# Reading a nanobody interface with a protein adenylyltransferase

The target was a protein adenylyltransferase from Methanocorpusculaceae.

Target sequence: MPNYISIKETVLQKLEENLPEIRERFGIERIGIFGSVSRGEDTPDSDIDILYLFEKGRGGMNDIIPLERYLEEILGRKVDMVSMNYISPLIEPYIREDAIICGSPGAKV

Starting nanobody (numbered sequentially, not by an antibody scheme): QLQLVESGGGLVQAGGSMRLSCAASRNIMGFFVGWHRQAPGKQRELVAKIFSTYAAYADSVKGRFTISRDNTKNTVYLQMNSLKVEDTAVYYCAARVMSEAKRYWGQGTQVTVSS

Structure prediction before any mutation:
């Protein structure tokens, strides 16, 4: 009987390991996760909700499409991309409570 | 609760075009909306998805299919050009509020591409 383990910690580790490339190659200022993966409530079928912010002057289709493909490759799962600038008021409270942003120096768990 | 109704499917010759519509029963601004398809004997696969101004496509349809939305009509479209026999499938509209796992599905619309 298979025991499923949330991919939360693996996802966070892979994002942190690749953060320099994510920032420099794709022009990302901030990136993180939210939703079921961030809460450790994901299932084998869960997509990864990605919260991101591009640097000023970046973020056209030439940036977002390759970023999504790159993230899916390094994370091994489909991702759903949400810009920090376009959050719906209906779901904003859930994102703010669940979001885990990568790259905070000295941050612990 | 969200209800989704697909329309626009039917029979079309290879090389032809077809436009599918997905009408939502309410505002879908905070939803990831996508088209999936299931061919006979195959598993359901994502074809295209859209959120806000961002759209993404499966490799098999890139350059041929375009997803778009009209927020004033709560409707998402799939424009399918240069259709191939292998595009034959039941096409389903699906929507999910971000942060939540639950997906709402339509009943599907059949697309049949004949040679």
């Amino acid at each position: 009987m298979p025991n499923y383990i949330s991919i939360k910690e693996t996802v966070l580790q892979k994002l942190e390991e690749n953060l320099p490339e994510i920032r420099e190659r794709f022009g990302i200022e901030r990136i993180g996760i939210f939703g079921s993966v961030s809460r450790g409530e994901d299932t084998p079928d869960s997509d990864i909700d990605i919260l991101y912010l591009f640097e000023k002057g970046r973020g056209g289709m030439n940036d977002i499409i390759p970023l999504e493909r790159y993230l899916e490759e390094i994370l091994g799962r489909k991702v759903d991309m949400v810009s920090m600038n376009y959050i719906s008021p209906l779901i904003e409270p859930y994102i703010r409570e669940d979001a885990i942003i990568c790259g905070s120096p000295g941050a612990k768990v | 609760q969200l209800q989704l109704v697909e329309s626009g499917g039917g029979l079309v010759q290879a090389g032809g075009s077809m436009r599918l519509s997905c009408a939502a029963s309410r505002n879908i601004m905070g939803f990831f909306v996508g088209w999936h398809r299931q061919a006979p004997g195959k598993q359901r696969e994502l074809v295209a998805k859209i959120f806000s101004t961002y759209a993404a496509y499966a490799d098999s349809v890139k350059g041929r299919f375009t997803i778009s939305r009209d927020n004033t009509k709560n409707t998402v479209y799939l424009q399918m050009n240069s259709l191939k026999v292998e595009d034959t499938a039941v096409y389903y509209c699906a929507a999910r509020v971000m942060s939540e796992a639950k997906r709402y599905w339509g009943q599907g619309t059949q697309v049949t591409v004949s040679s």

Every structure and binding effect described here was predicted by computation, and none was measured experimentally.

## CDR1 and the hydrophobic patch

The first candidate carried p.Met29Glu in the binder's CDR1, where methionine had no lasting contact with the target. It ranked better than the starting nanobody and became the parent, the design on which further mutations were made and judged. Glu29 rested against target Leu90 without forming a salt bridge, so packing may have mattered more than charge.

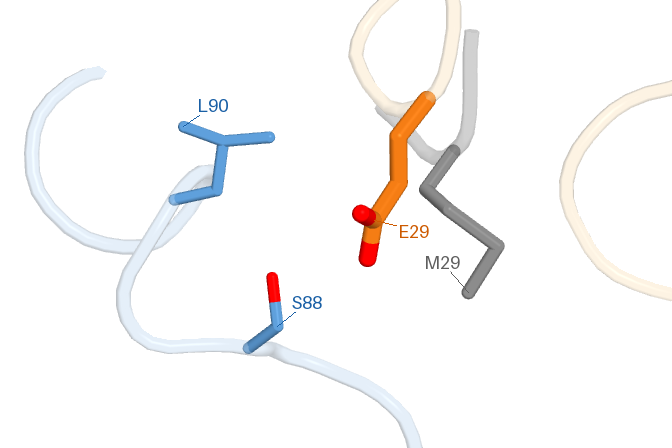
The p.Met29Glu site near target Ser88 and Leu90, with the old side chain gray, the new one orange and target residues blue. These views use one predicted model apiece and draw its polar contacts as dashes; some don't hold up in repeat predictions, and the text doesn't count them.

Next, p.Phe32Val in CDR1 was paired with p.Met98Ile in CDR3. Phe32 had touched target Asp80 and Val82, while Met98 lay against target Phe34, Ile91, Tyr94 and Ile95. Predicted affinity was higher, and both mutations were kept. Val32 retained only Asp80, and Ile98 met target Phe34, Asp49, Val82 and Ile91. The branched side chains may have fitted this largely hydrophobic patch better, though their contributions could not be separated.

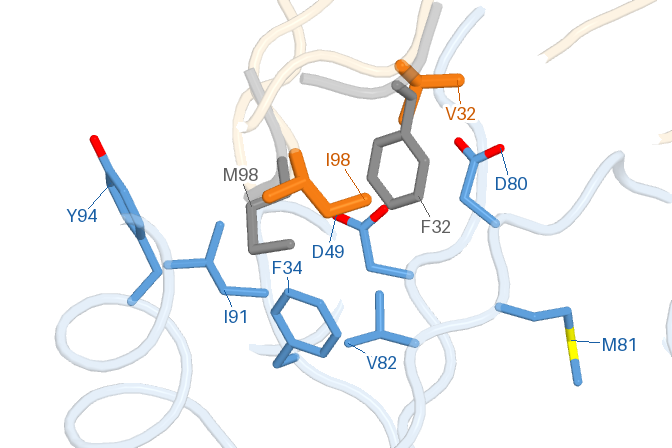
Mutations p.Phe32Val and p.Met98Ile among target Phe34, Asp49, Asp80, Val82 and Ile91.

## CDR2 and the acidic surface

In CDR2, p.Lys49Tyr replaced a lysine that formed salt bridges with target Glu68 and Asp80 and hydrogen-bonded to the backbone of target Val79. The candidate scored far below the parent. No reliable binding arrangement emerged, plausibly because a neutral, rigid ring could not stand in for a flexible cation between acidic groups.

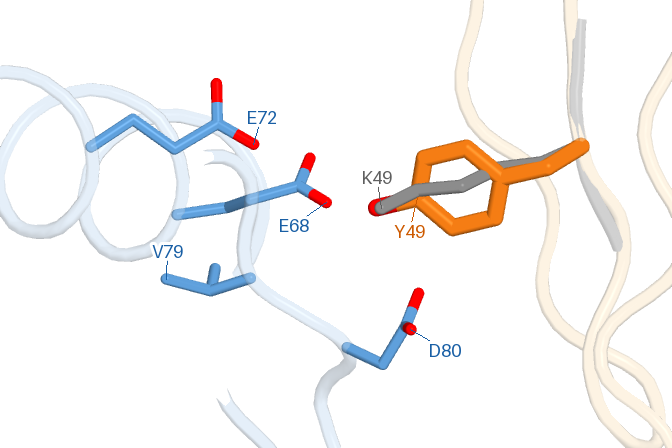
The p.Lys49Tyr variant laid onto the parent's pose, beside target Glu68, Val79 and Asp80.

Another CDR2 candidate combined p.Ser52Gln with p.Ala56Ser. Ser52 had no consistent partner, and Ala56 only grazed target Glu68. The modelled interface improved, making this the new parent. Gln52 reached the backbone of target Tyr86 with a hydrogen bond, and Ser56 made another to Glu68. Either bond, or both, could explain the gain.

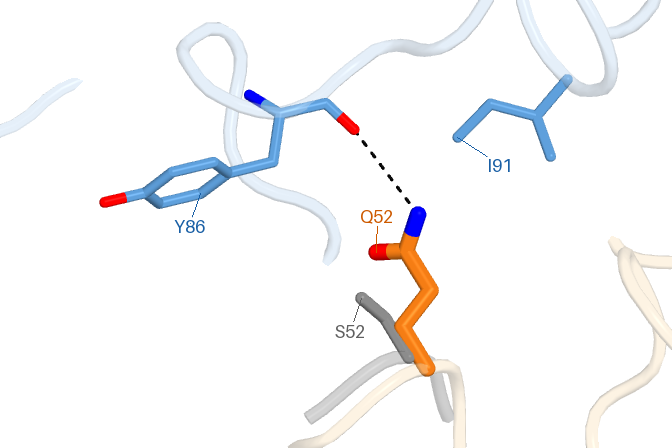
The p.Ser52Gln site with target Tyr86 and Ile91.

## Hydrogen bonds from CDR3 and CDR2

The CDR3 mutation p.Ser99Asn altered a well-connected residue. Ser99 sat against target Phe34 and Tyr94, its backbone hydrogen-bonded to target Ser36, Arg39 and Asp49, and its hydroxyl also bonded to Arg39. The candidate ranked worse. Asn99 kept the backbone bonds and added bonds to target Asp98 and the Gly35 backbone, but lost the side-chain bond to Arg39. Serine's particular fit apparently mattered more than extra hydrogen bonds.

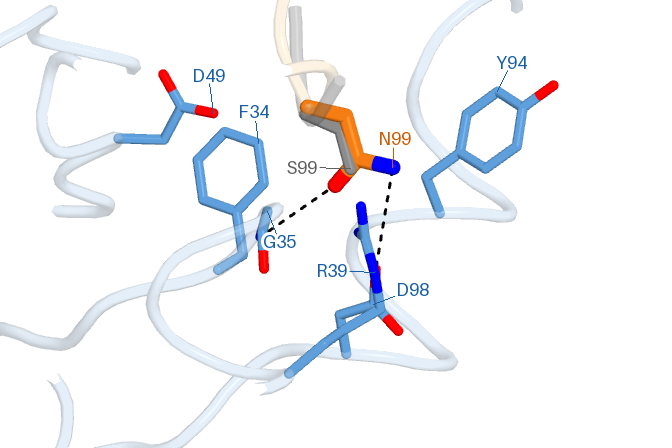
Mutation p.Ser99Asn amid target Phe34, Gly35, Arg39, Tyr94 and Asp98.

Back in CDR2, p.Gln52Tyr accompanied p.Tyr54Phe. Gln52 had bonded to the target's Tyr86 backbone, while Tyr54 nestled against target Met61, Ile64, Glu68 and Met81 and hydrogen-bonded to Glu68. The calculation strongly disfavored the pair. Tyr52 instead touched and bonded to target Ser88, and Phe54 preserved the packing but had no hydroxyl for Glu68. Losing either original bond could have been responsible.

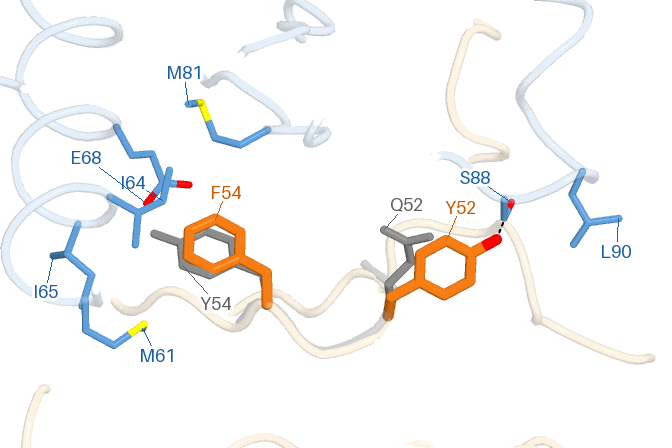
Mutations p.Gln52Tyr and p.Tyr54Phe with target Met61, Ile64, Glu68, Met81 and Ser88.

With p.Ser99Asp, a carboxylate replaced the CDR3 hydroxyl that bonded to target Arg39. Predicted affinity was far lower. Asp99 formed a salt bridge with Arg39 but also lay close to target Asp49 and Asp98. Repulsion probably outweighed the attraction, since a charge feels all of its neighbors.

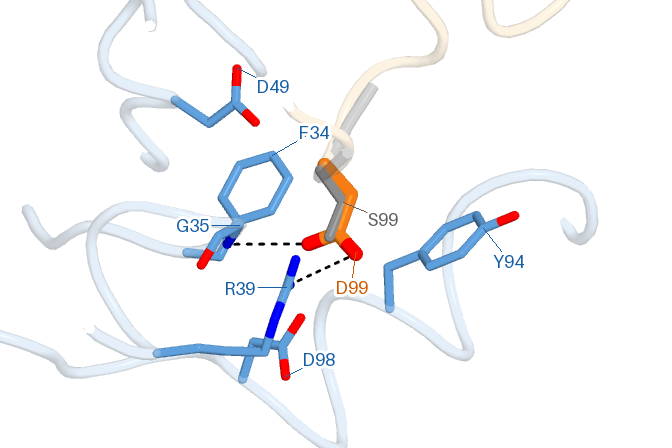
The p.Ser99Asp site with target Arg39, Asp49 and Asp98.

## CDR3 against the hydrophobic patch

The adjacent mutations p.Val97Tyr and p.Ile98Val came together. Val97 had no stable contact, whereas Ile98 touched target Phe34, Asp49, Val82 and Ile91. The candidate ranked about level with the parent, which was retained. Tyr97 lay against target Ile91 and Tyr94 and bonded to the Leu90 backbone, while Val98 kept only Phe34 and Ile91. Binder Tyr54 also picked up target Ile65. Gains and losses may have cancelled.

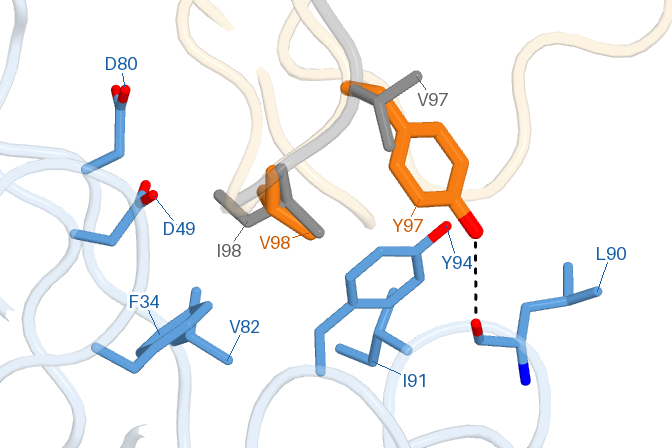
Mutations p.Val97Tyr and p.Ile98Val beside target Phe34, Val82, Leu90, Ile91 and Tyr94.

On its own, p.Ile98Val trimmed one carbon from the isoleucine in that same patch. It scored below the parent. Valine again lost contact with target Asp49 and Val82, suggesting that it underfilled the site. The comparison implied that Tyr97 had compensated in the previous candidate.

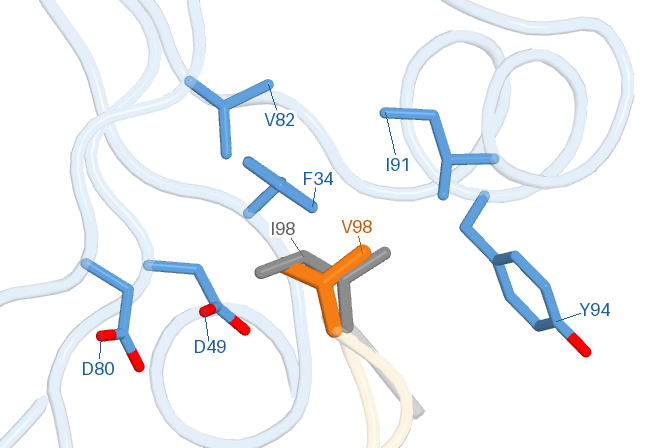
The p.Ile98Val site with target Phe34, Asp49, Val82 and Ile91.

Mutation p.Ser99Leu put a hydrophobic side chain where serine touched target Phe34 and Tyr94 and bonded to Arg39. The modelled interface deteriorated sharply. Leu99 reached target Ile95 but gave up the side-chain bond to Arg39 and the backbone bond to target Asp49, and binder Glu29 left target Leu90. The added packing apparently did not repay those losses.

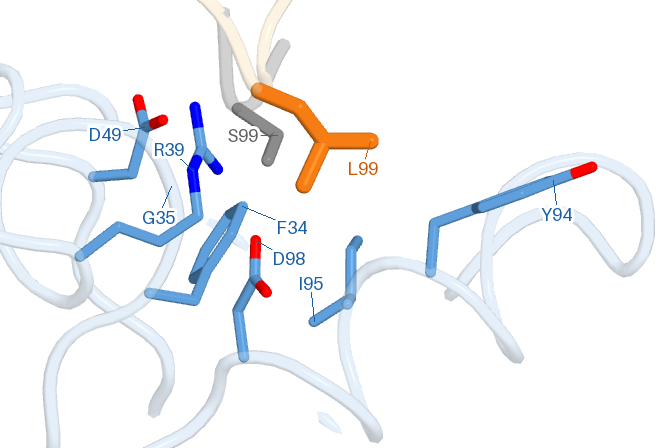
Mutation p.Ser99Leu among target Phe34, Arg39, Asp49, Tyr94 and Ile95.

## Around the target's charged residues

One candidate joined p.Lys49Tyr with p.Ser99Val. In this parent, Lys49 paired with target Asp80 and bonded to the Val79 backbone, while Ser99 bonded to target Ser36, Arg39 and Asp49. It ranked far worse and could not be placed on the target with confidence. Tyr49 alone had done likewise in an earlier parent, so valine's share remained unknown.

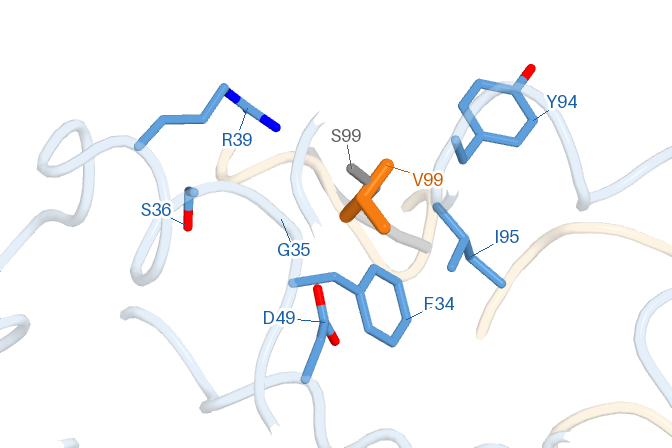
The p.Ser99Val site near target Phe34, Ser36, Arg39 and Asp49, with the variant laid onto the parent's pose.

Within CDR3, p.Ile98Tyr and p.Ser99Arg replaced the isoleucine lying against target Phe34, Val82 and Ile91 and the serine bonded to target Arg39. Predicted affinity fell far below the parent's. The model gave no dependable contacts to interpret, although crowding by the larger side chains, or repulsion from Arg39, was plausible.

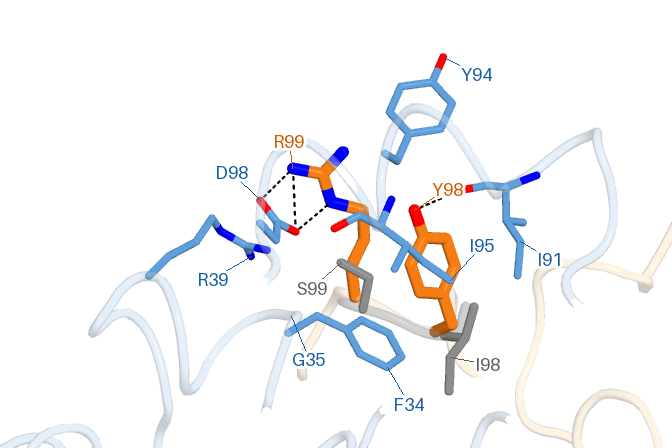
Mutations p.Ile98Tyr and p.Ser99Arg with target Phe34, Arg39, Ile91 and Tyr94.

Also in CDR3, p.Arg96Leu exchanged the arginine that formed salt bridges with target Asp49 and Asp80. The calculation heavily disfavored it, and the binder's position became uncertain. Leucine offered nothing to balance those carboxylates, which suggested that the arginine had served as an anchor.

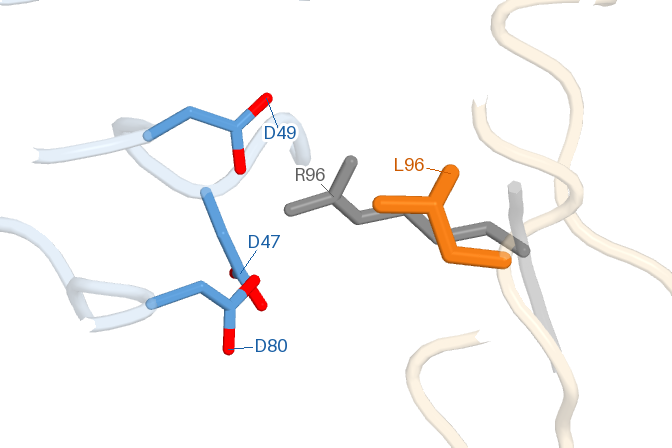
The p.Arg96Leu variant laid onto the parent's pose, near target Asp47, Asp49 and Asp80.

## The rim near target Leu90

The next candidate carried p.Glu29Arg in CDR1 and p.Ser56Leu in CDR2. Glu29 had leaned on target Leu90, and Ser56 had bonded to target Glu68. It scored far below the parent. Arg29 scarcely reached Leu90, and Leu56 touched Glu68 without a hydrogen bond. Binder Gln52 lost its bond to target Tyr86, while binder Tyr54 lost its Glu68 bond and its contact with target Met61. This wider loosening of CDR2 may explain the drop, but neither mutation was tested alone.

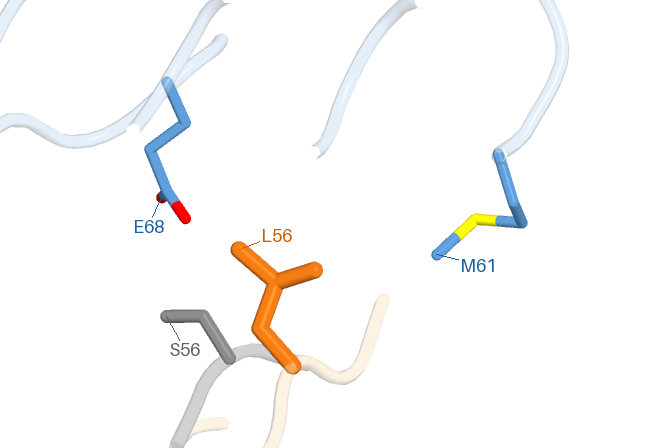
The p.Ser56Leu site beside target Met61 and Glu68.

Tryptophans entered CDR1 and CDR3 through p.Gly30Trp and p.Val97Trp. Gly30 had only brushed target Leu90 and Ile91, and Val97 had no regular partner. The candidate ranked worse. Both rings covered Leu90 and Ile91, with Trp30 also meeting target Tyr86 and Ser88, and Trp97 meeting target Tyr94. Binder Glu100 gained a salt bridge to target Arg39. However, binder Glu29 and Phe51 lost their packing against Leu90 and Ile91, and Gln52 lost its Tyr86 bond, so the rings may have displaced more useful contacts.

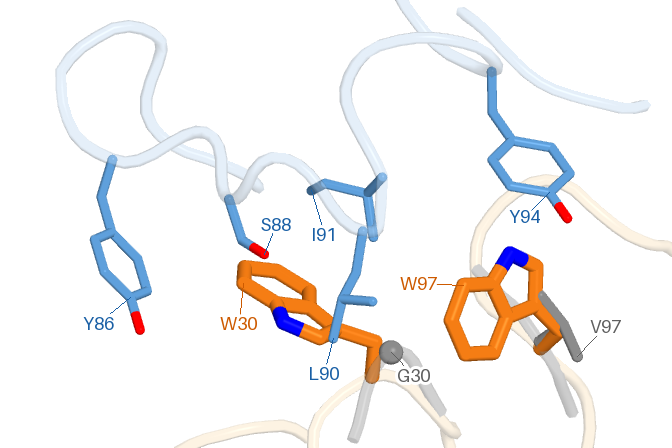
Mutations p.Gly30Trp and p.Val97Trp with target Tyr86, Ser88, Leu90, Ile91 and Tyr94.

Then p.Gly30Ile was combined with p.Ser99Leu, changing the glycine near target Leu90 and Ile91 and the serine bonded to target Arg39. Predicted affinity was essentially unchanged, and the parent stayed. Ile30 settled against Leu90 and Ile91, while Leu99 packed more broadly and this time kept the backbone bond to target Asp49. Binder Glu29 gained a bond to target Ser88, though binder Phe51 lost Ile91. Because Leu99 alone had ranked far worse, Ile30 appeared to compensate, perhaps through its added packing.

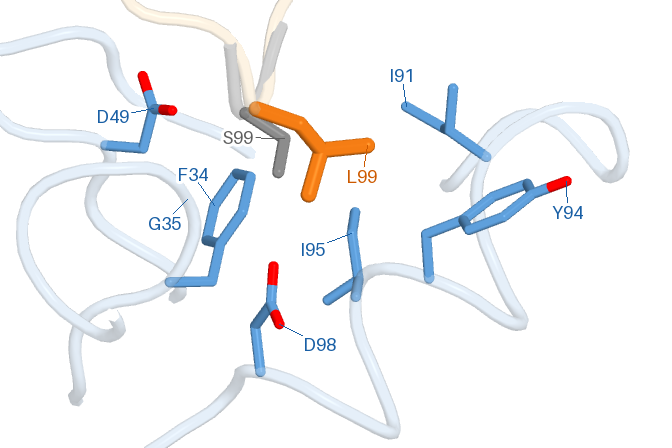
The p.Ser99Leu site with target Phe34, Gly35, Asp49, Ile91, Tyr94 and Ile95.

## CDR3 and the target's aspartates

Mutation p.Arg96Lys swapped one cation for another at the salt bridges to target Asp49 and Asp80. The candidate ranked far worse. Lys96 kept both bridges, although binder Ser99 lost its side-chain bond to target Arg39. The contacts did not fully explain so large a drop; arginine's flat guanidinium group may have supplied a geometry that lysine could not.

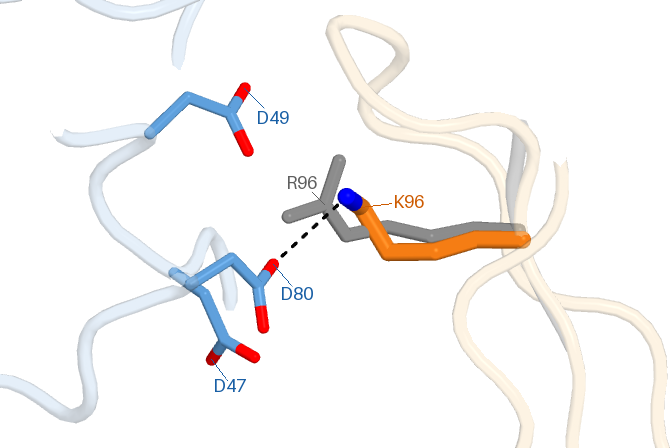
Mutation p.Arg96Lys beside target Asp47, Asp49 and Asp80.

## The whole interface

The best design overall carried p.Met29Glu, p.Phe32Val, p.Ser52Gln, p.Ala56Ser and p.Met98Ile. It ranked far better than the starting nanobody, and its interface was predicted with confidence.

Final sequence: QLQLVESGGGLVQAGGSMRLSCAASRNIEGFVVGWHRQAPGKQRELVAKIFQTYASYADSVKGRFTISRDNTKNTVYLQMNSLKVEDTAVYYCAARVISEAKRYWGQGTQVTVSS

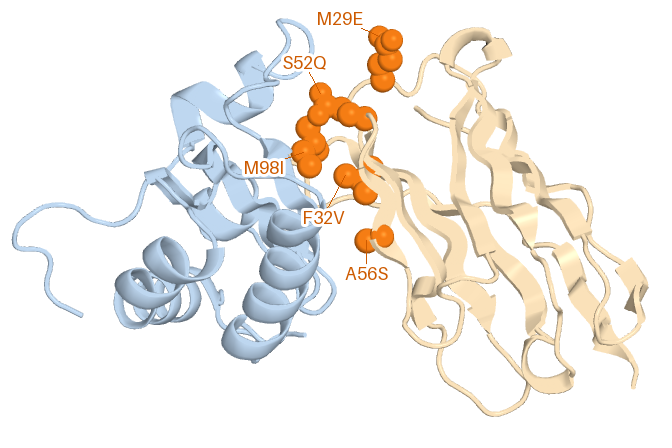
The final complex, with the target pale blue, the binder pale orange and side chains that differ from the start as orange spheres.

The predictions favored a binder that met the target's acidic surface with Lys49 and Arg96, with even lysine a poor substitute at 96. In CDR3 they preferred isoleucine over valine at 98, against target Phe34, Val82 and Ile91, and small, neutral serine at 99, beside target Arg39. In CDR2 they favored hydrogen bonding from Gln52 to the target's Tyr86 backbone and from Tyr54 and Ser56 to target Glu68, although these positions, like Val32, were only varied in pairs. At the rim, Glu29 was favored, while Ile30 and Tyr97 showed promise only by offsetting other mutations.

The calculations argued against removing the binder's positive anchors, placing charge or uncompensated bulk at 99, trading CDR2 hydroxyls for hydrophobic groups, and crowding the rim with paired tryptophans at the expense of existing contacts.